The target is the binding subunit of a subtilase family AB5 toxin from Escherichia. The site combines an exposed strand with the face of a neighboring helix.

Target sequence: MKVWSALFLFMLVFTSPAKAEWTGDKTEGMYSEVMINKIHTGQFNSSPYFCLEAEQSEDKTIKACLLRNDSKWHPSFDTLYLQTMYFYTTGERIRLYYEPNVWSNEDFKKSLTSNALVGYSTCKEEACFGPRREKDK

Starting minibinder, 94 residues: DEVERFVRRMKRAIRRFAEENGLDRDLEIEASGVDEDGNFTITVTASSALAIVSLADYVEANDDDEDEPFAVAHIDLERKNGRPTLDITYERRR

This is the structural model for those sequences.
């Protein structure tokens, strides 16, 4: 356990320098200036998943999830989980990237969401480092 | 009973972890009753999100003891009335 956890963090550190590639997928969206208010972790078909809820304003929230074994974002699962916990800790407002209509299981999407978490940026609105999506909001 | 003993052990472990790591010492820790599926929840409320996140990581990292009668089913972090809150839901280990 402790050794496995340490190896996991070590692997994440070594993957951090990897060059991010812009995908530009028009089905992906983003929410700017959101704060992570809720994190849920669990198991789905014996595989880990997590979800977050983030708030842009009192009446504007976004939910997104990642499933370790059923996502094209699988290689980034552990990194995105760490970032989600980190941003929950700091409470800072961030940019969140998502893809809608990814999770198709009816019970899962009804109780949680069909949105997949794609990534984050610490971009402040005017001087953004990161891609823009057509479906911002 | 078995749940009550487990809850007492977990409450003590959580407080010890927080103390040893210099985290929020004013933790409010409550346990739910056992629901119809045999599940129960331990709820930790703290003054800092760092404490809640550190506790979540601790609980997840230590959820591999096959001799323990209960395992973590899911974990929920949120803010209730502006206060960081951690819900750990346990189920009977298979």
């Amino acid at each position: 356990m402790k050794v496995w956890s340490a190896l996991f963090l070590f692997m994440l550190v070594f993957t951090s320098p990897a060059k991010a590639e812009w995908t530009g997928d028009k089905t992906e969206g983003m929410y700017s200036e959101v704060m992570i208010n809720k994190i849920h972790t669990g198991q789905f078909n014996s595989s880990p998943y997590f979800c977050l809820e983030a708030e842009q304003s009192e009446d504007k929230t976004i939910k997104a999830c990642l499933l370790r074994n059923d996502s094209k974002w699988h290689p980034s699962f552990d990194t995105l989980y760490l970032q989600t916990m980190y941003f929950y800790t700091t409470g800072e407002r961030i940019r969140l990237y998502y893809e809608p209509n990814v999770w198709s299981n009816e019970d899962f999407k009804k109780s949680l969401t069909s949105n997949a978490l794609v990534g984050y940026s610490t971009c402040k609105e005017e001087a953004c480092f990161g891609p823009r999506r057509e479906k911002d909001k | 009973d078995e749940v009550e003993r487990f809850v007492r052990r977990m409450k003590r472990a959580i407080r010890r972890f927080a103390e040893e790591n210099g985290l929020d010492r004013d933790l409010e820790i409550e346990a739910s009753g056992v629901d119809e599926d045999g599940n129960f929840t331990i709820t930790v409320t703290a003054s800092s999100a760092l404490a809640i996140v550190s506790l979540a990581d601790y609980v997840e990292a230590n959820d591999d003891d096959e001799d323990e009668p209960f395992a973590v089913a899911h974990i929920d972090l949120e803010r209730k009335n502006g206060r960081p809150t951690l819900d750990i839901t346990y189920e009977r280990r298979r």

The binder's third strand pairs with the target's strand at I39 and T41, while its second helix meets target Y81, M85, Y88 and T89. Each mutant is made from the best binder so far, the parent, and compared with it. All structures and outcomes are computed, and none has been confirmed by experiment.

## Mutant 1

Problem: What would you expect from L to S at position 50?

Solution: Expect roughly unchanged binding. On the binder's second helix, leucine rests against target T89, which the smaller serine only grazes. That packing seems to matter little. The parent stays.

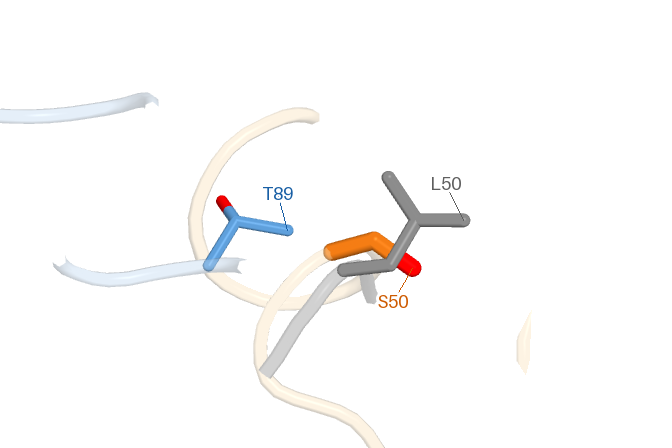
L to S at position 50 beside target T89, with the old side chain gray, the new one orange and target residues blue. In every panel, a dashed line is a polar contact in that particular model; some don't hold up in repeat predictions, and the text doesn't count them.

## Mutant 2

Problem: Keep, cut or indifferent: A to P at position 49, A to S at 56 and L to Q at 77?

Solution: Cut; predicted binding worsens sharply. In the parent, A49 meets target Y88 and T89, L77 nestles against target I39, M85 and Y88, and A56 has no regular partner. The mutant cannot be placed reliably. Proline may disturb the helix, or polar glutamine may suit the greasy patch poorly.

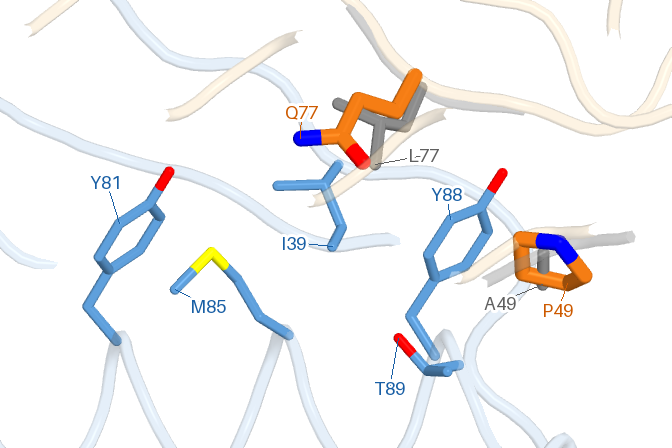
L to Q at position 77 and A to P at 49, with target I39, Y81, M85, Y88 and T89.

## Mutant 3

Problem: Where does a mutant with A to G at position 56, A to L at 61 and D to Q at 64 stand?

Solution: Behind the parent in predicted binding. None of these positions steadily touches the target, before or after. Yet binder L50, E60 and L77 lose contacts with target T89, Y81 and M85, respectively. The effect looks indirect, perhaps from glycine loosening the helix.

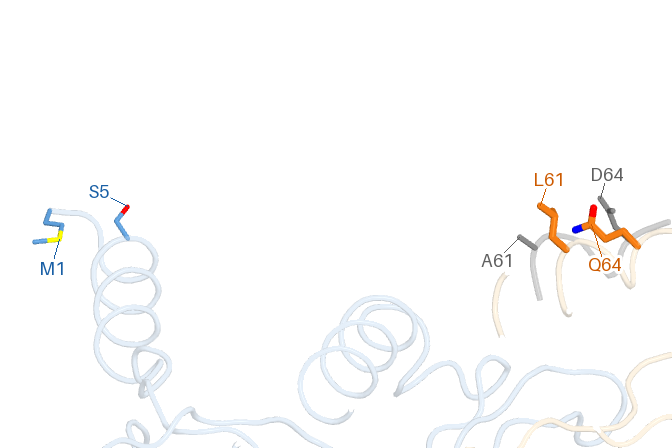
A to L at position 61 and D to Q at 64, with target M1 and S5.

## Mutant 4

Problem: Verdict on L to M at position 50?

Solution: Neutral, by prediction. Methionine leans on target T89 as leucine does, one hydrophobic side chain standing in for another. The parent stays.

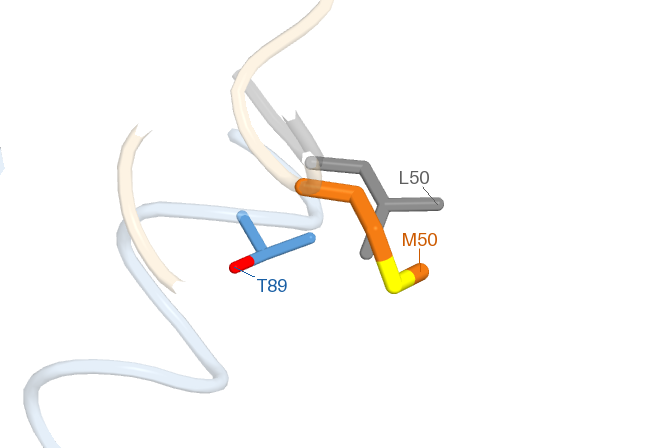
L to M at position 50, with target T89.

## Mutant 5

Problem: Would I to F at position 52, with L to I at 77, help or hurt?

Solution: Hurt, the prediction says. Position 52 trades a faint touch on target Y88 for one on M85. Binder I77 keeps the backbone bond to target I39 and the packing on M85 and Y88, but stops packing against I39. Binder V53 also loses target Y88, and binder E60 its bond to target Y81, so bulky phenylalanine may be nudging the helix.

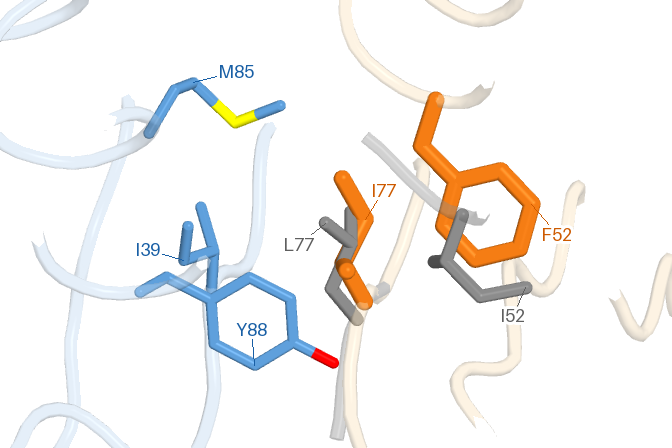
L to I at position 77 and I to F at 52, with target I39, M85 and Y88.

## Mutant 6

Problem: What would you expect from A to S at position 61, I to R at 75 and D to R at 76?

Solution: Expect about the same binding. On the binder's pairing strand, R75 adds a hydrogen bond and packing with target T41, while R76 gives up aspartate's bond and packing with target H40. Position 61 remains out of contact. Gain and loss may cancel, and the parent stays.

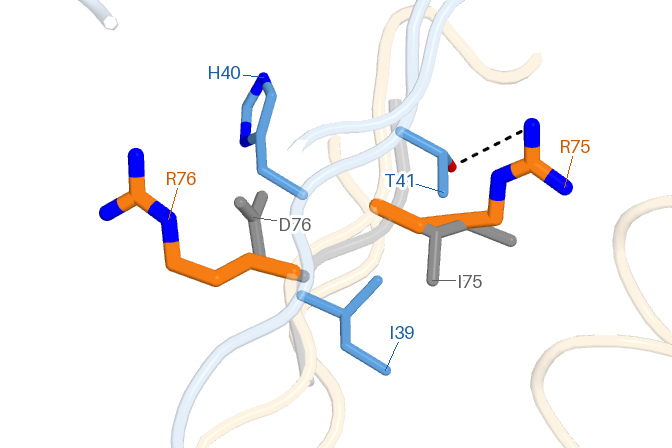
I to R at position 75 and D to R at 76, with target I39, H40 and T41.

## Mutant 7

Problem: Your call on L to G at position 50: keep, cut or indifferent?

Solution: Indifferent; predicted binding is flat. Glycine has no side chain and hardly reaches target T89, again suggesting that leucine's packing is dispensable. The starting design remains the parent.

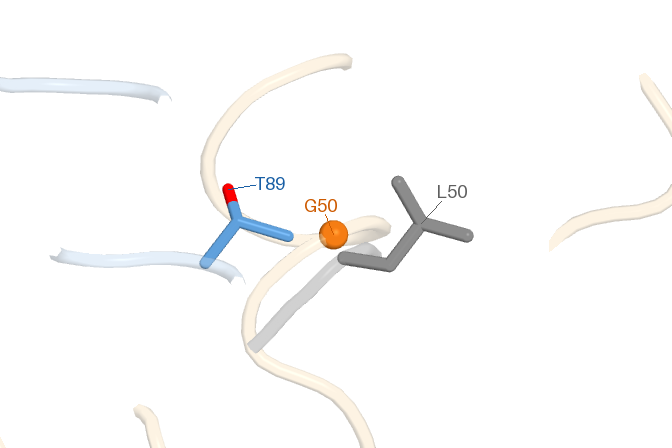
L to G at position 50, with target T89.

## Mutant 8

Problem: Where do L to E at position 50 and L to I at 77 leave us?

Solution: Ahead in predicted binding, and this becomes the parent. Glutamate still rests on target T89. Isoleucine keeps the backbone bond to target I39 but packs only against M85 and Y88. These contacts do not explain the gain, and neither mutation can take sole credit, though isoleucine is evidently acceptable here.

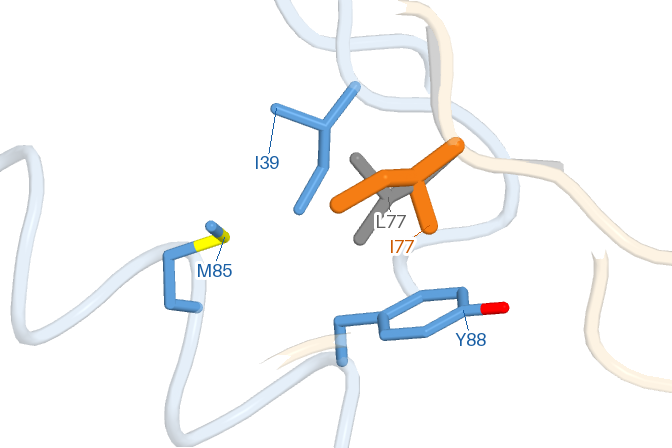
L to I at position 77, with target I39, M85 and Y88.

## Mutant 9

Problem: Verdict on V to A at position 53, E to D at 60 and R to L at 79?

Solution: Predicted to be highly detrimental. The parent's V53 covers target M85 and Y88, its E60 hydrogen-bonds to target T41 and Y81, and its R79 lies against target Y88 and bonds to that backbone. No dependable complex emerges for the mutant. All three replacements are shorter and may fail to reach their partners.

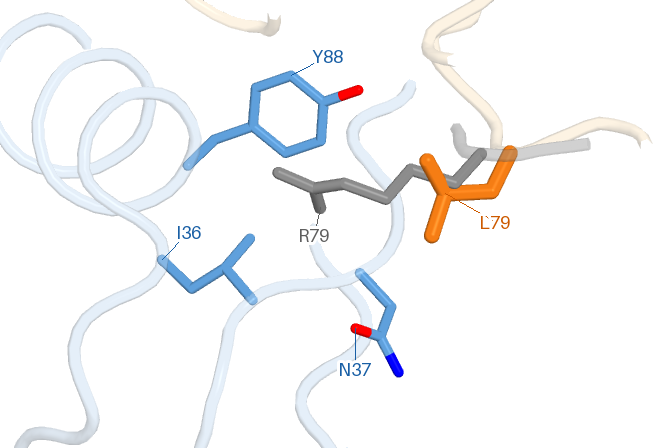
R to L at position 79, overlaid on the parent's pose, with target I36, N37 and Y88.

## Mutant 10

Problem: Would A to M at position 49, A to I at 56 and R to N at 79 help or hurt?

Solution: Hurt badly, by prediction. The mutant's placement is uncertain, so we reason from the parent. Its A49 sits against target Y88 and T89, and its A56 skims target M85. Larger residues could crowd that helix, while asparagine may be too short to hold target Y88 as arginine does.

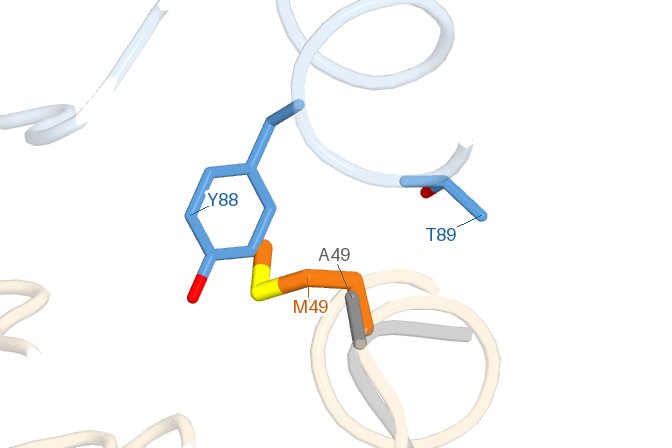
A to M at position 49, overlaid on the parent's pose, with target Y88 and T89.

## Mutant 11

Problem: What would you expect from E to L at position 78 and R to Q at 79?

Solution: Expect much weaker binding. Leucine retains the backbone's bond to target Y88 but loses glutamate's contact with the oppositely charged target K38. Glutamine merely brushes target N37 and Y88, without arginine's bond and packing. Either loss could matter, and new packing of binder I77 on target I39 does not compensate.

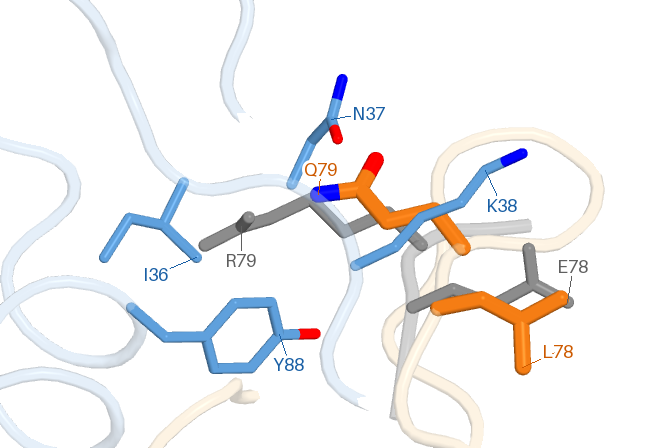
E to L at position 78 and R to Q at 79, with target I36, N37, K38 and Y88.

## Mutant 12

Problem: Keep, cut or indifferent: I to K at position 75?

Solution: Keep; predicted binding improves, giving a new parent. Lysine preserves the backbone pairing with target T41 and adds a hydrogen bond that isoleucine's side chain cannot make, a plausible source of the gain. Nearby, binder D57 gains a bond to target Y81, while binder E60 releases target T41 and Y81.

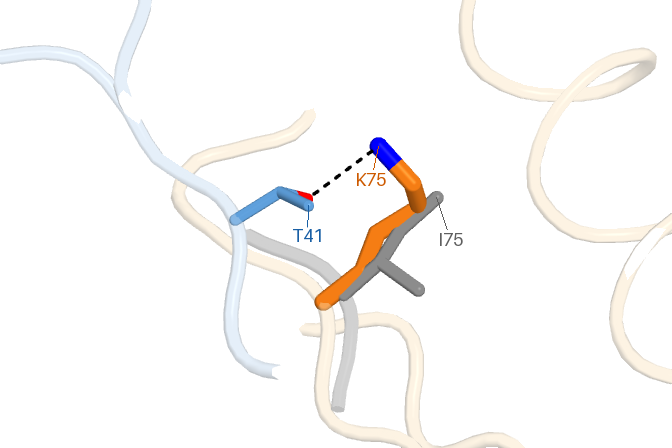
I to K at position 75, with target T41.

## Mutant 13

Problem: Where does V to R at position 53 stand against the parent?

Solution: Far behind in predicted binding. Valine fits against target M85 and Y88. Arginine keeps only M85, and binder D57 loses its bond to target Y81. A long, charged side chain probably fits poorly on this hydrophobic surface.

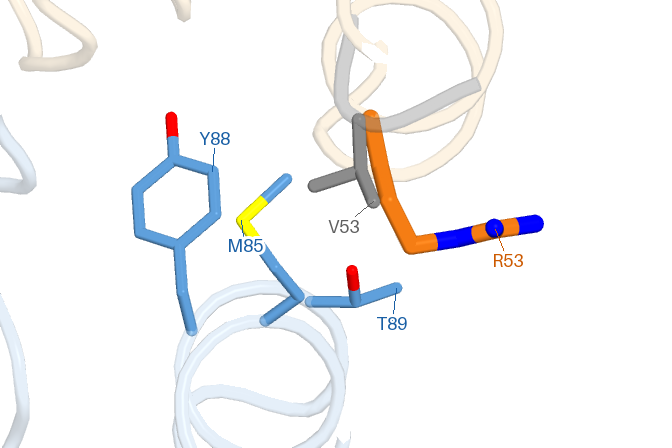
V to R at position 53, with target M85, Y88 and T89.

## Mutant 14

Problem: Verdict on D to W at position 57, K to L at 75 and I to V at 77?

Solution: Strongly detrimental, as computed. Tryptophan gains packing on target L82 and M85, and binder E60 takes over the bond to target Y81. But leucine forfeits lysine's extra bond to target T41, valine falls short of target M85, and binder D76 stops packing on target H40. Losses along the strand may outweigh the new packing.

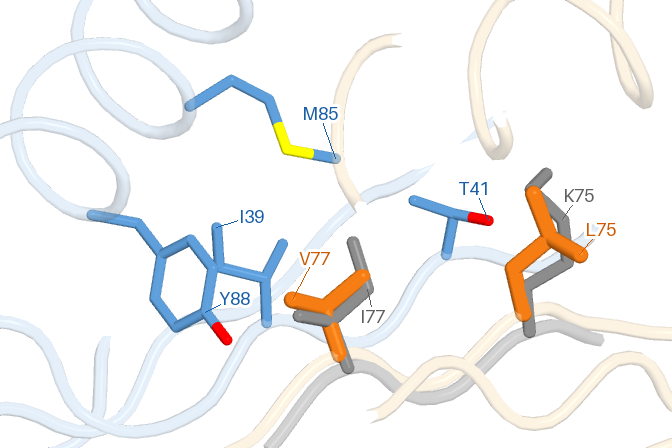
I to V at position 77 and K to L at 75, with target I39, T41, M85 and Y88.

## Mutant 15

Problem: Would E to S at position 30, D to F at 57 and P to H at 84 help or hurt?

Solution: Help, by prediction, and all three carry forward. Phenylalanine replaces aspartate's bond to target Y81 with packing across Y81, L82 and M85, a natural surface for an aromatic ring. On the binder's fourth strand, histidine bonds to and rests against target Y88, which proline scarcely reaches. Position 30 stays out of contact. Binder E60 also engages target Y81 again, and binder R79 reaches target M35. Both new rings may contribute, but we cannot separate their effects.

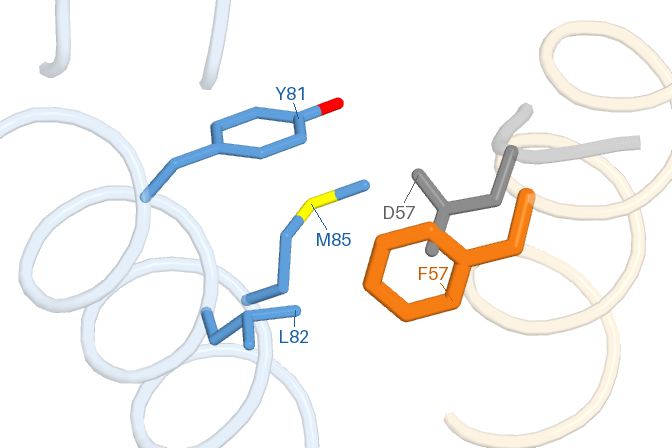
D to F at position 57, with target Y81, L82 and M85.

## Mutant 16

Problem: What would you expect from H to W at position 74 and E to Y at 78?

Solution: Expect little change in binding. Tryptophan preserves the packing on target H40, and tyrosine preserves the contacts with target K38 and Y88, so a negative charge at 78 seems optional. Binder K75 gains a backbone bond to target H40 as binder D76 loses its packing there. The parent stays.

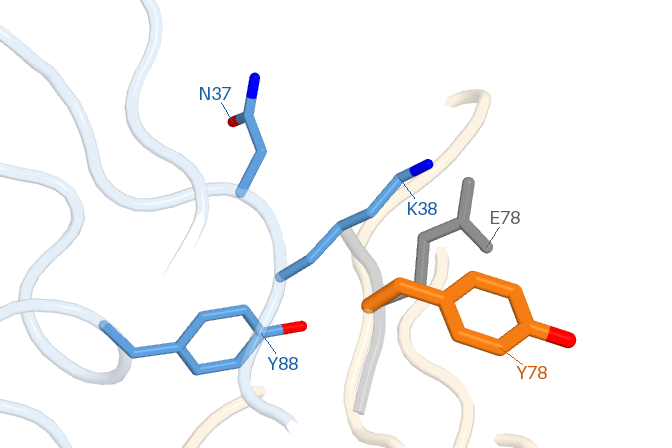
E to Y at position 78, with target N37, K38 and Y88.

## Mutant 17

Problem: Your call on V to G at position 53, F to W at 57 and E to G at 60?

Solution: Cut; predicted binding worsens. Position 53 loses target Y88 and only grazes M85, while 57 and 60 lose steady contact with the target helix. Binder K75 also drops its extra bond to target T41. Two glycines remove packing surface and may make the binder's helix less stable.

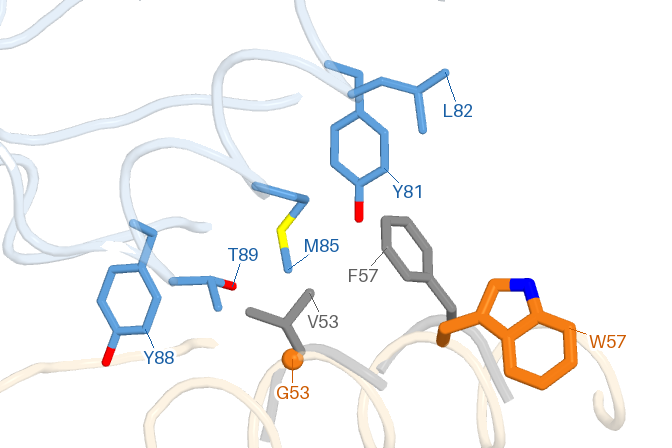
F to W at position 57 and V to G at 53, with target Y81, L82, M85, Y88 and T89.

## Mutant 18

Problem: Where do E to Y at position 60, E to L at 78 and R to Y at 79 leave us?

Solution: Far behind the parent, as modelled. Position 60 lets go of target Y81. Position 78 still meets target K38 but loses its backbone bond to Y88. The parent's R79 engages target M35, I36, N37 and Y88, whereas tyrosine keeps only backbone pairing with N37 and packing on Y88. Losing that hydrogen-bond network is a likely contributor.

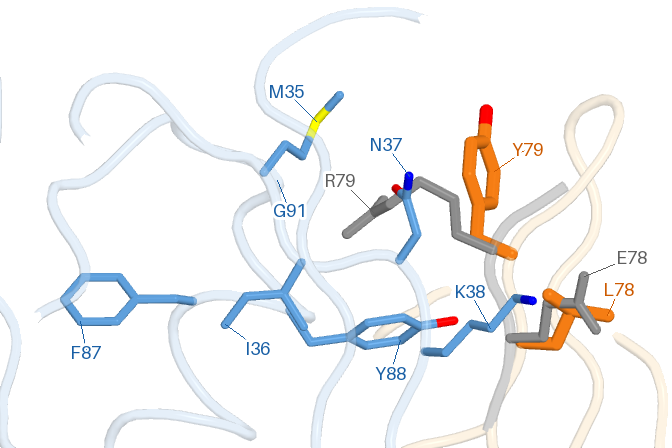
R to Y at position 79 and E to L at 78, with target M35, I36, N37, K38 and Y88.

## Mutant 19

Problem: Verdict on A to Y at position 49, I to E at 77 and R to T at 79?

Solution: Severely detrimental, by prediction. With no trustworthy arrangement of the complex, we again infer from the parent. Tyrosine may crowd target Y88 and T89 where alanine fits, glutamate would put a charge against target M85 and Y88, and threonine is probably too short for arginine's network.

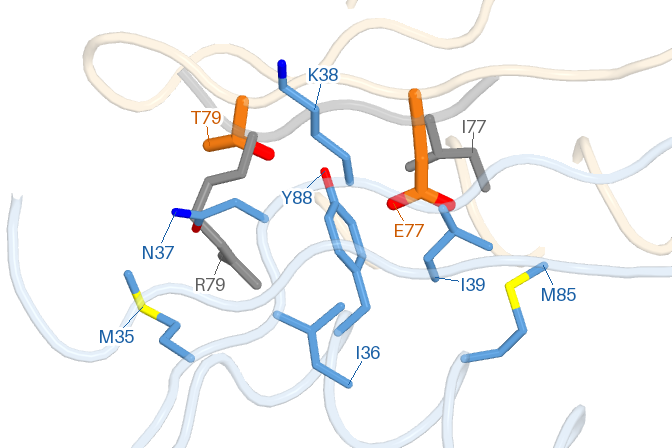
R to T at position 79 and I to E at 77, overlaid on the parent's pose, with target M35 through I39, M85 and Y88.

## What the target wants

Mutant 15 is the best design overall, predicted to bind far better than the start. Its new residues are S30, E50, F57, K75, I77 and H84.

Final sequence: DEVERFVRRMKRAIRRFAEENGLDRDLEISASGVDEDGNFTITVTASSAEAIVSLAFYVEANDDDEDEPFAVAHKDIERKNGRHTLDITYERRR

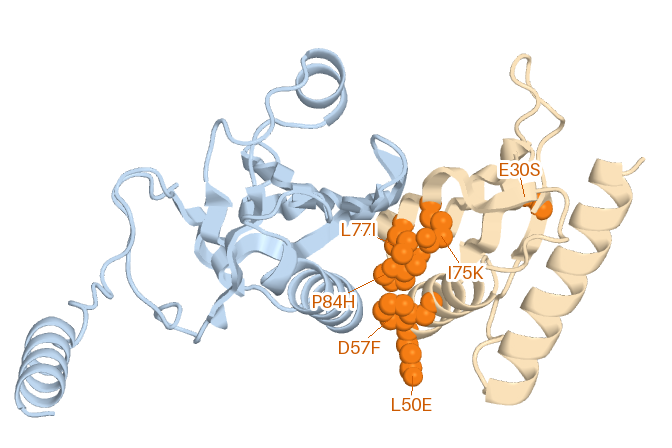
The whole final complex, with the target pale blue, the binder pale orange and side chains that differ from the start as orange spheres.

The predictions favor a binder strand that pairs with target N37, I39 and T41. Along it, they favor lysine at 75 to hydrogen-bond with target T41, isoleucine or leucine at 77 against target M85 and Y88, and arginine at 79 to reach the target backbone at I36 and Y88. Every mutant replacing that arginine fares far worse, although each also carries other mutations.

Against the target helix, the favored binder has a small A49, a compact hydrophobic V53 and an aromatic F57, with E60 and H84 offering hydrogen bonds to target Y81 and Y88. Binder position 50 is permissive, and 74 and 78 accept aromatic replacements.

The predictions argue most directly against arginine at binder position 53. Less certainly, since these mutations come in groups, they discourage bulk or proline at 49, polar or charged side chains at 77, and glycine at 53, 56 or 60.